# Editing an antibody Fv against cystatin A

This site on cystatin A, an inhibitor of cysteine proteases, asks a binder to meet several kinds of chemistry at once. Glutamates line a helix, a lysine sits among hydrophobic side chains on the adjacent strands, and a nearby segment presents prolines, glutamines and an arginine. Covering such a surface displaces water from charged groups, a cost that the new contacts must repay.

Target sequence: MMPGGLTEAKPATPEIQEIANEVKPQLEEQTNQSFEEFEAVEYKTQVVAGINYYIKVRVGHNTYIHMKIFKPLPQQRQSLTLTGYQTDKSKEDELTGF

Starting Fv: VH: QVQLVQSGAEVKKPGSSVKVSCKASGGSISVYTIHWVRQAPGQGLEWMGEIWAGAVYTDYNQRFKGRVTITADESTSTAYMELSSLRSEDTAVYYCARAKTLSLIYRIEIWGQGTLVTVSS VL: DIVMTQTPLSLSVTPGQPASISCRSSQSLLHSNGNNLLHWYLQKPGQSPQLLIYEASNRFSGVPDRFSGSGSGTDFTLKISRVEAEDVGVYYCMQDLQSPYTFGQGTKLEIK

Here is the predicted structure of the unmutated complex.
């Protein structure tokens, strides 16, 4: 993986679902919503000083949210941070860099 | 349940190199760091370095800089440690270990079974 | 490098009695996030190390509650309230505040 490049979309894994779940409270607080469905379906990555994860999460019938999550390098000892989101996405909307 | 499975024991001559593999079964290594720790016979534990393949990040104990190279192959979920210019003092069990790096938790919690490397003439 | 010093280096304990192991670091292990980056491992005979206590006082999953950790800054203690035969092995403290990560010399616990 080359630094700075946004990868192609990949199917979500259990590990990606864990990342999504970790930031779910931040998303719920910022959107003032409670999500009963929260299934990561695909993701892209971008190497920075750490990694940005762009995760597409299904939250209802043909209703998706795109999340941007920052995971810092080990020495920083910082939690995953929800750094952005885009609501009201459909299954067909492609994950982009934002 | 993730397990770390290491390559088998090796007998090497002084001056040669060894490359030990560490395969994560049942999961990817891209979201974790893999550490290498060695233990000479009857001695304590010594940290050699770490890799976070997903972030293109490595860090080495300076004691081994120039002789140790840590790499990973994400497609096979395998990390490698190569130690060059072997000396008899490098005779040890070499462990790989995985640190959980989600959230604030950066702690080594899963260890491989160890690989005995014997350096003798 | 942060030097980790354990005492005692060897400990012989009657089953059912308590045990205490001290670990001192050459500099504070308290991170700005409020956590002490000090961990305890047990290596049973013939086995790989296993995590017991992380961040000074948190028991890892599956670790019996007879194990407890305490301390802050430069002075840390691992206590076993009632030693059992399965507790035999070598105990190591370890810091991961700064590279290189370092271990104490180890404390061998035996049953007498």
């Amino acid at each position: 993986m080359m630094p700075g490049g946004l990868t192609e979309a990949k199917p979500a894994t259990p590990e990606i679902q864990e990342i999504a779940n970790e930031v779910k409270p931040q998303l719920e607080e910022q959107t003032n919503q409670s999500f009963e469905e929260f299934e990561a379906v695909e993701y892209k990555t971008q190497v920075v000083a750490g990694i940005n994860y762009y995760i597409k999460v299904r939250v209802g019938h043909n209703t998706y949210i795109h999340m941007k999550i920052f995971k810092p390098l080990p020495q920083q000892r910082q939690s995953l941070t929800l750094t952005g989101y885009q609501t009201d996405k459909s299954k067909e909307d492609e994950l982009t860099g934002f | 349940q993730v397990q770390l499975v290491q390559s088998g024991a090796e007998v090497k001559k002084p001056g040669s190199s060894v490359k030990v593999s560490c395969k994560a079964s049942g999961g990817s290594i891209s979201v974790y760091t893999i550490h290498w720790v060695r233990q000479a016979p009857g001695q304590g534990l010594e940290w050699m370095g770490e890799i976070w393949a997903g972030a293109v990040y490595t860090d080495y104990n300076q004691r081994f800089k120039g002789r140790v190279t840590i790499t990973a192959d994400e497609s096979t979920s395998t990390a490698y440690m190569e130690l060059s210019s072997l000396r008899s003092e490098d005779t040890a069990v070499y462990y790989c270990a995985r640190a959980k790096t989600l959230s604030l938790i950066y702690r080594i919690e899963i260890w491989g079974q160890g690989t005995l490397v014997t350096v003798s003439s | 490098d942060i030097v980790m010093t354990q005492t005692p280096l060897s400990l012989s304990v009657t089953p059912g009695q308590p045990a205490s192991i001290s670990c001192r670091s050459s500099q504070s292990l308290l991170h700005s996030n409020g956590n002490n980056l000090l961990h305890w491992y047990l290596q049973k005979p013939g086995q790989s190390p296993q995590l017991l206590i992380y961040e000074a006082s948190n028991r890892f999953s599956g670790v019996p509650d007879r194990f407890s950790g305490s301390g802050s800054g430069t002075d840390f203690t691992l206590k076993i309230s009632r030693v059992e035969a399965e507790d035999v092995g070598v105990y190591y403290c370890m810091q991961d505040l700064q590279s290189p990560y370092t271990f104490g010399q180890g404390t061998k616990l035996e049953i007498k």

Residues are numbered sequentially along each chain. Binder residues are marked heavy or light, and unmarked residues belong to cystatin A. All structures and effects come from computation, and none is measured by experiment.

In the starting model, heavy V31 and heavy Y32 lie against E15, heavy L102 rests on E18 and I19, and heavy T101 hydrogen-bonds to K71. Heavy W52 covers G50, I51 and K71 through P74, while the light chain gathers around R77. Each variant is built on, and compared with, the best design so far, called the parent.

## Heavy V31I

With heavy V31I introduced in CDR-H1, predicted affinity holds about steady. Isoleucine keeps the valine's packing against E15 and Y53, but the backbone hydrogen bond to K71 disappears, and heavy S103 loses contact with E22. The extra carbon brings no evident benefit, and the parent stays.

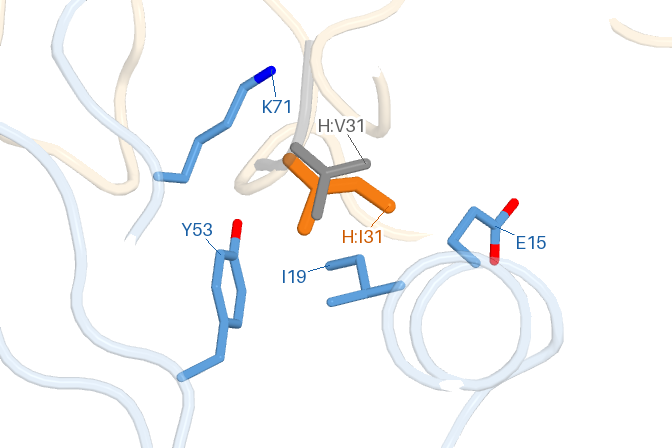
Heavy V31I near E15, I19, Y53 and K71, with the old side chain gray, the new one orange and target residues blue. Only one of the repeated predictions is pictured each time, with dashes for its possible hydrogen bonds; the text goes by what most predictions agree on, which may be fewer bonds.

## Heavy Y32F, heavy A55V and heavy Y57W

When heavy Y32F in CDR-H1 is modeled with heavy A55V and heavy Y57W in CDR-H2, the complex is destabilized. In the parent, heavy Y32 meets E15, heavy A55 meets I51, and heavy Y57 lies on L73 and P74. The variant cannot be placed reliably on the target, so contacts cannot explain the loss. It is discarded.

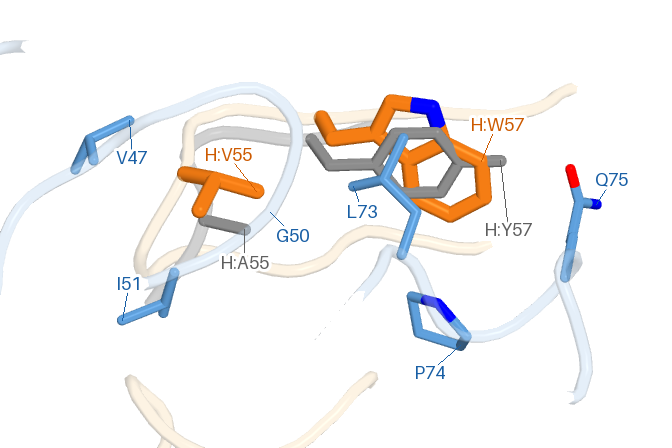
Heavy A55V and heavy Y57W near V47, I51, L73 and P74.

## Light D96W

Light D96W, in CDR-L3, is predicted to help binding greatly. Tryptophan gives up the aspartate's salt bridge to R77 and keeps the backbone hydrogen bond. Elsewhere, heavy S28 reaches E15, heavy Y32 hydrogen-bonds to E18 and heavy Y57 meets Q75, while heavy Y106 loses its bond to the P72 backbone. Since the indole gains no contact itself, the benefit may come from a resettling of the whole Fv. This variant becomes the parent.

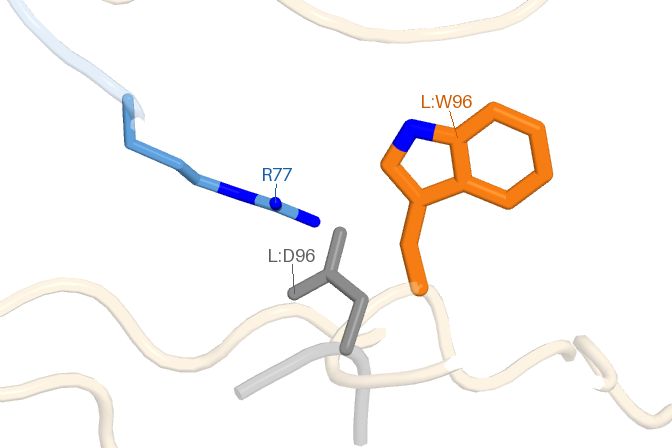
Light D96W beside R77.

## Heavy T101N

With heavy T101N introduced in CDR-H3, predicted affinity falls. Threonine hydrogen-bonds to K71 through both backbone and side chain, whereas asparagine keeps only the side-chain bond. The amide may hold the backbone less favorably in this version of the loop, and the parent is retained.

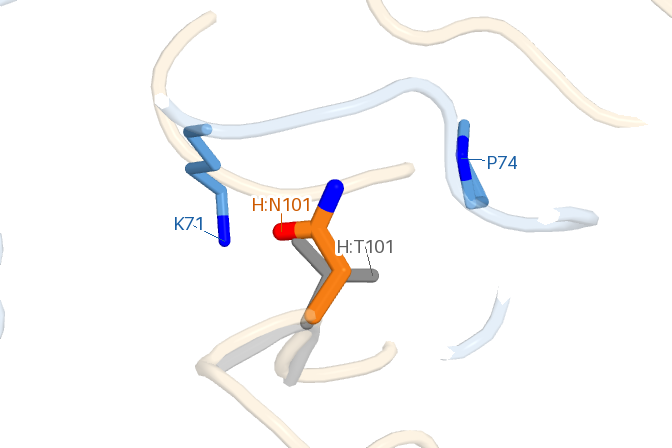
Heavy T101N near K71 and P74.

## Heavy T101G

When heavy T101G is modeled, the complex is destabilized. Glycine keeps none of the threonine's bonding to K71, and the framework salt bridge from heavy E74 to K10 also goes. New contacts, including heavy Y106 against K71, apparently do not compensate, so threonine stays.

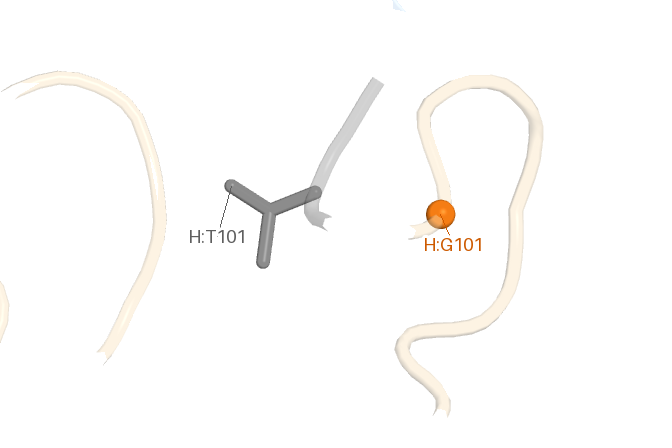
Heavy T101G, with the old binder laid onto the new pose.

## Light H31D

Light H31D, in CDR-L1, is predicted neither to help nor to hurt binding. Histidine lies against R77, while aspartate only grazes it and forms no salt bridge despite its complementary charge. The edit is not kept.

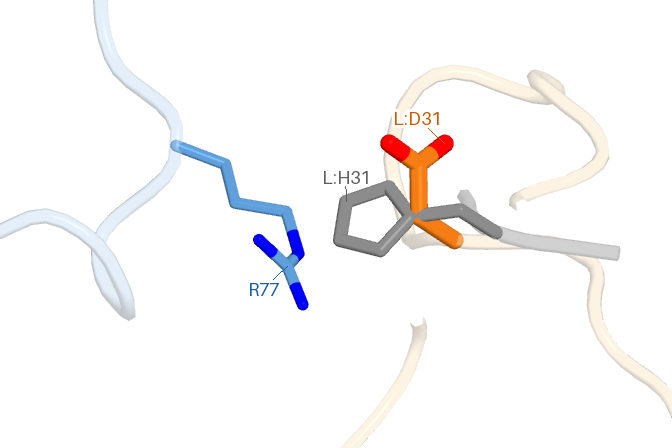
Light H31D beside R77.

## Heavy V31I, heavy A55G and heavy T101L

With heavy V31I, heavy A55G and heavy T101L introduced, predicted affinity falls sharply. Isoleucine loses the backbone bond to K71, glycine leaves I51, and leucine replaces hydrogen bonding to K71 with packing against K71 and P74. Bonds to E15 and E18 also vanish. Covering a lysine while removing its polar partners is a plausible cost, though no single edit can be blamed. The parent stands.

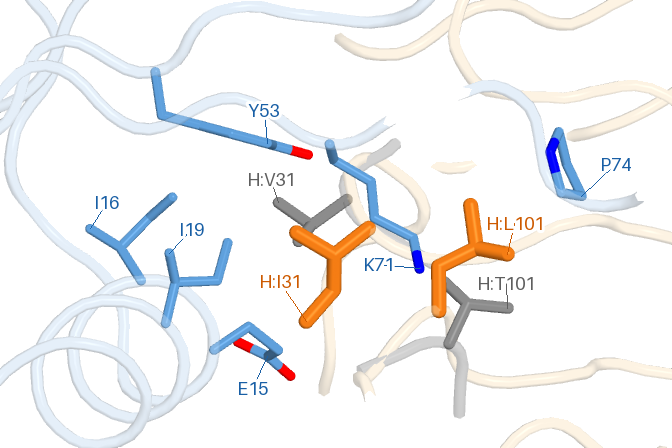
Heavy V31I and heavy T101L near E15, I19, Y53, K71 and P74.

## Heavy K100R, heavy T101N and heavy S103G

When heavy K100R, heavy T101N and heavy S103G are modeled together in CDR-H3, the complex is stabilized. Arginine preserves the lysine's salt bridge to E18. Asparagine lies against K71, keeping the backbone bond without the side-chain one. Glycine surrenders the serine's hydrogen bonds to E22 and the L80 backbone, and only brushes Q78 and L80.

Heavy T101N was unfavorable alone, so the gain presumably depends on its companions, perhaps through a loop shape that glycine permits. All three edits pass into the new parent.

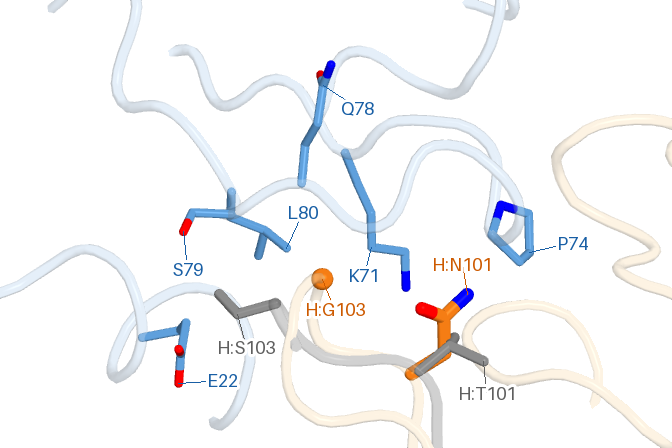
Heavy S103G and heavy T101N near E22, K71, Q78 and L80.

## Heavy Y106W

Heavy Y106W, in CDR-H3, is predicted to hurt binding. Tyrosine rests on P74, a common pairing of an aromatic ring with proline. Tryptophan loses that contact and only skims R77, suggesting that the larger ring does not fit the same place. Tyrosine stays.

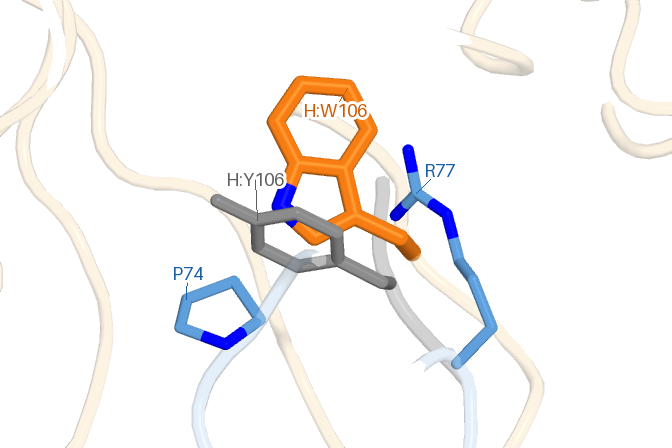
Heavy Y106W near P74 and R77.

## Heavy E50W, heavy L102Y and heavy Y106D

With heavy E50W in CDR-H2 and heavy L102Y and heavy Y106D in CDR-H3, predicted affinity drops steeply. Tryptophan reaches P74 where glutamate had no lasting contact, but aspartate largely abandons that proline. The new tyrosine hydrogen-bonds to E18 and meets L80, losing the leucine's packing on I19 and E22. The lost packing may outweigh the additions, although the edits cannot be separated. None is kept.

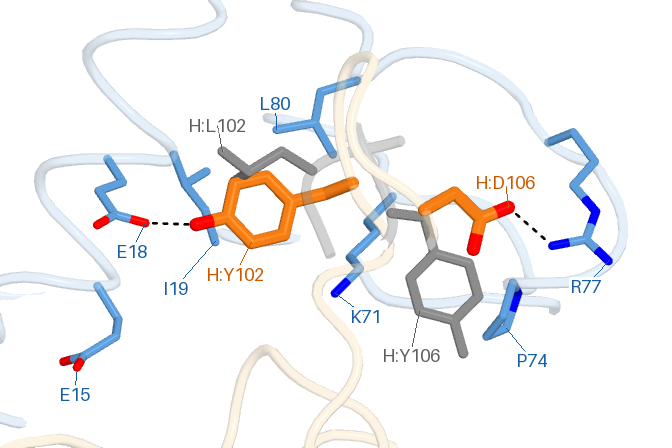
Heavy L102Y and heavy Y106D near E18, I19, P74, R77 and L80.

## Heavy Y32R

When heavy Y32R is modeled, the complex is destabilized. Tyrosine lies across E15 and E18 and hydrogen-bonds to E18. Arginine offers only a salt bridge to E18, and heavy S28 and heavy R98 each lose some contact with E15. Charge pairing seems a poor substitute for the ring's fit, and the parent is unchanged.

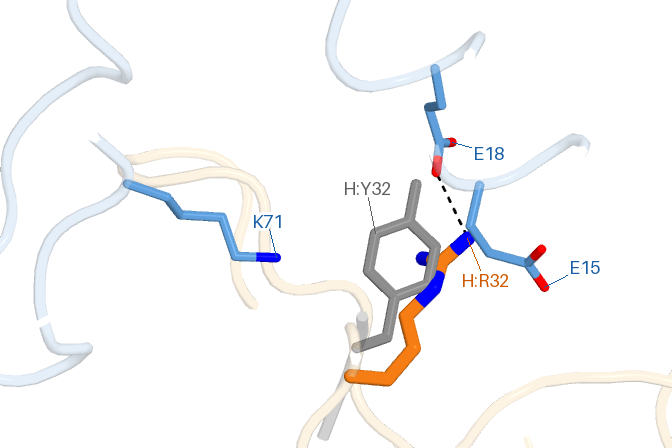
Heavy Y32R near E15, E18 and K71.

## Light L97W

Light L97W, in CDR-L3, has little effect on computed binding. Leucine bonds to R77 through its backbone, whereas tryptophan makes only glancing contact. Heavy L104 now meets R77, which may offset the loss. The edit is set aside.

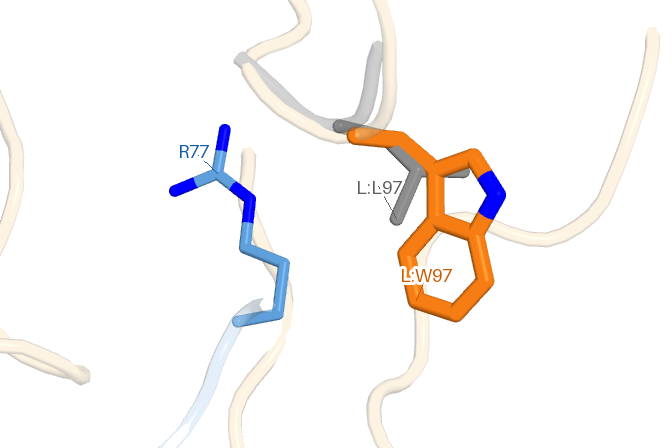
Light L97W beside R77.

## Heavy G103L

With heavy G103L introduced, predicted affinity falls sharply. Leucine packs against E22, where glycine only brushed Q78 and L80. Heavy N101 gains a bond to K71, and heavy V31 leaves I19. These changes hardly explain so large a loss, which may reflect a loop strained by the bulk. Glycine is retained.

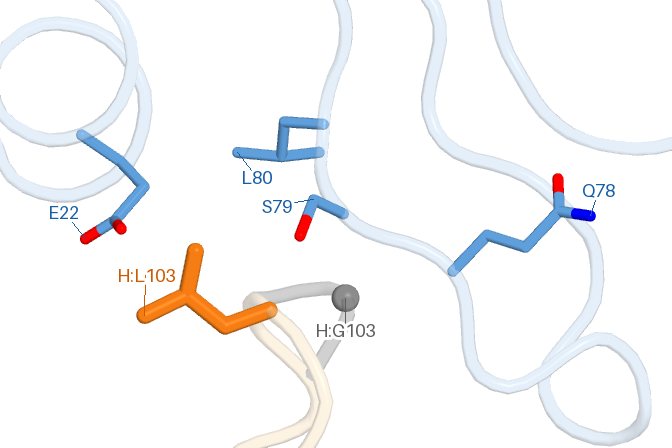
Heavy G103L near E22, Q78, S79 and L80.

## Light L97Y

When light L97Y is modeled, the stability of the complex is essentially unaffected. The backbone bond to R77 survives, though some heavy-chain packing on I16 and E22 is lost. As with tryptophan, the side chain here appears to matter little, and the parent stays.

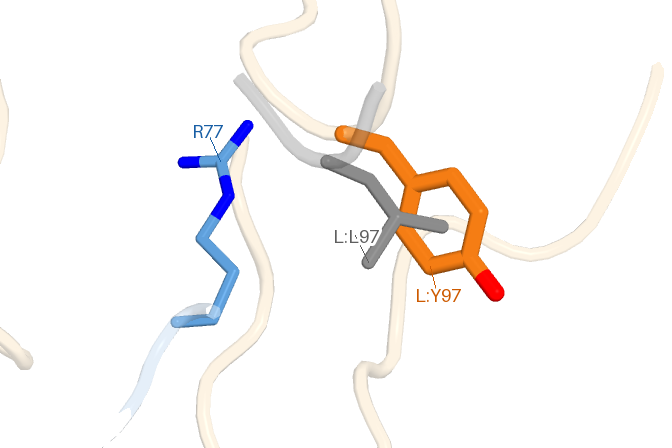
Light L97Y beside R77.

## Heavy L102I

Heavy L102I is predicted to hurt binding. Isoleucine retains the packing on E18, I19 and E22 and adds L80, so the contacts do not explain the result. Branching nearer the backbone may suit the loop less well. Leucine is kept.

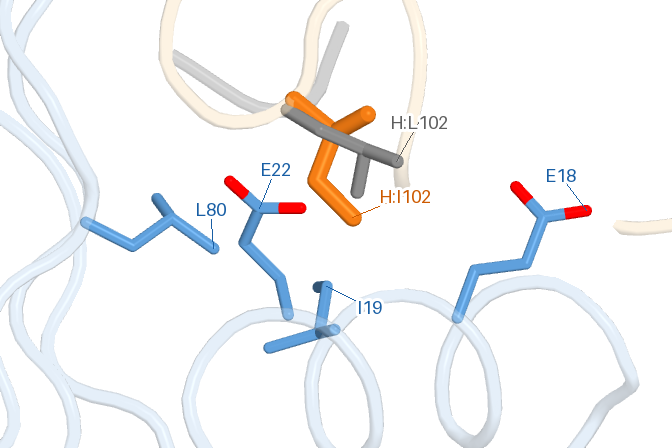
Heavy L102I near E18, I19, E22 and L80.

## Heavy R98G, heavy R100S and heavy I105L

With heavy R98G, heavy R100S and heavy I105L introduced in CDR-H3, predicted affinity falls greatly. Removing the arginines eliminates their salt bridges to E15 and E18. Leucine meets R77, where isoleucine grazed E22, and heavy V31 loses I16, I19 and its bond to K71. Lost charge pairing with the helix is a likely cause, though it is not isolated. The variant is dropped.

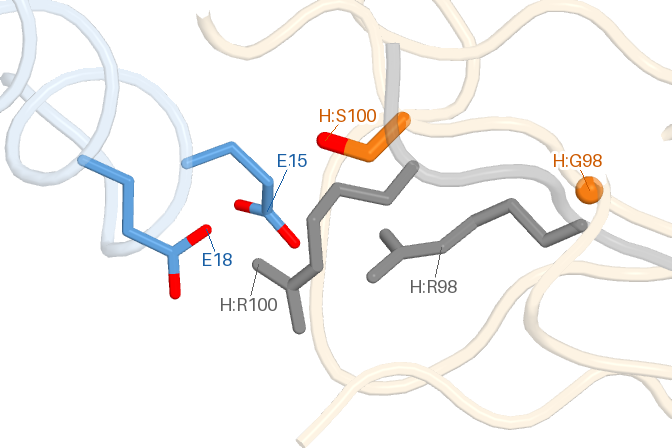
Heavy R98G and heavy R100S near E15 and E18.

## Heavy Y106F, light W96Q and light Y101Q

When heavy Y106F is modeled with the CDR-L3 edits light W96Q and light Y101Q, the complex is destabilized. Phenylalanine rests on R77 instead of P74. Light Q96 keeps the backbone bond to R77, but light Q101 loses the tyrosine's hydrogen bond to it, and the salt bridge from heavy R100 to E18 breaks. Any of these changes could contribute, and the parent stands.

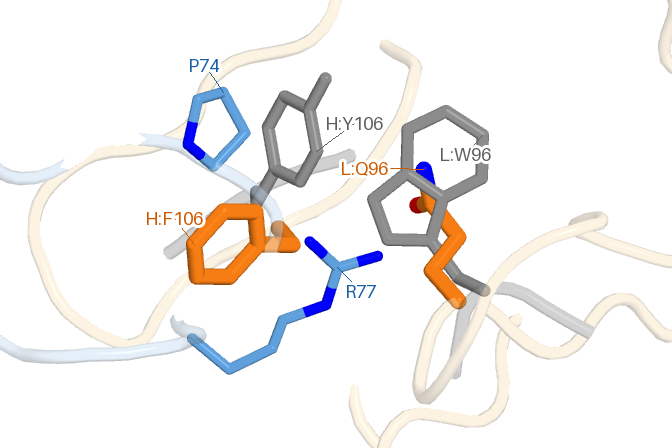
Heavy Y106F and light W96Q near P74 and R77.

## Heavy W52D

Heavy W52D, in CDR-H2, is predicted to help binding. Tryptophan spreads over G50, I51 and K71 through P74, whereas aspartate scarcely reaches P74. Heavy T33 now meets P74 and heavy V56 meets V47, while heavy V31 leaves I19 and heavy N101 loses its backbone bond to K71. Removing the indole may let neighboring residues settle closer. The edit is carried forward.

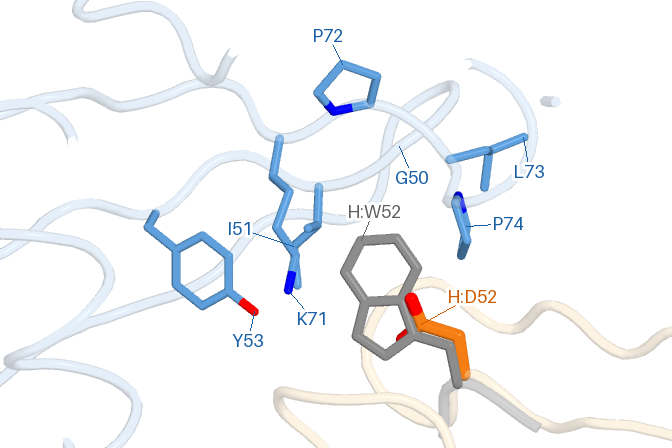
Heavy W52D near G50, I51, Y53 and K71 through P74.

## The resulting design

The best design combines light D96W with heavy W52D, heavy K100R, heavy T101N and heavy S103G. It is predicted to bind far better than the starting Fv, and its interface is modeled with confidence.

Final sequence: VH: QVQLVQSGAEVKKPGSSVKVSCKASGGSISVYTIHWVRQAPGQGLEWMGEIDAGAVYTDYNQRFKGRVTITADESTSTAYMELSSLRSEDTAVYYCARARNLGLIYRIEIWGQGTLVTVSS VL: DIVMTQTPLSLSVTPGQPASISCRSSQSLLHSNGNNLLHWYLQKPGQSPQLLIYEASNRFSGVPDRFSGSGSGTDFTLKISRVEAEDVGVYYCMQWLQSPYTFGQGTKLEIK

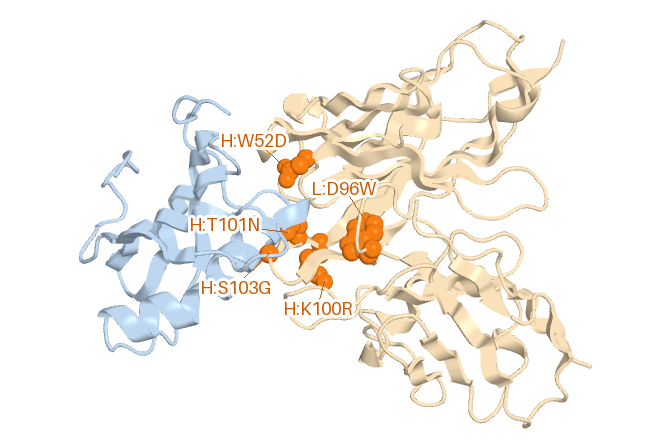
The final complex, with cystatin A pale blue, the binder pale orange and side chains that differ from the start as orange spheres.

## What the site asks of a binder

Along the acidic helix, the predictions favor positive charge combined with close packing. Heavy R98 and heavy R100 pair with E15 and E18, heavy V31 covers E15 and I16 while bonding to K71, and heavy L102 lies across E18, I19 and E22. Leucine is preferred there to isoleucine, and tyrosine at heavy 32 is preferred to arginine.

Around P74 and R77, they favor tyrosine at heavy 106 and tryptophan at light 96, the single edit with the largest predicted gain. Aspartate is preferred to tryptophan at heavy 52, while light 31 and light 97 tolerate the substitutions tried. Heavy 101 fares best with a small polar residue, whose identity seems to depend on its neighbors.

The predictions argue against a bulky residue in place of glycine at heavy 103, against glycine at heavy 101, and against combinations that strip the CDR-H3 arginines. They also discourage judging a side chain by its own contacts alone, since giving up a salt bridge or a broad aromatic contact can improve the modeled complex as a whole.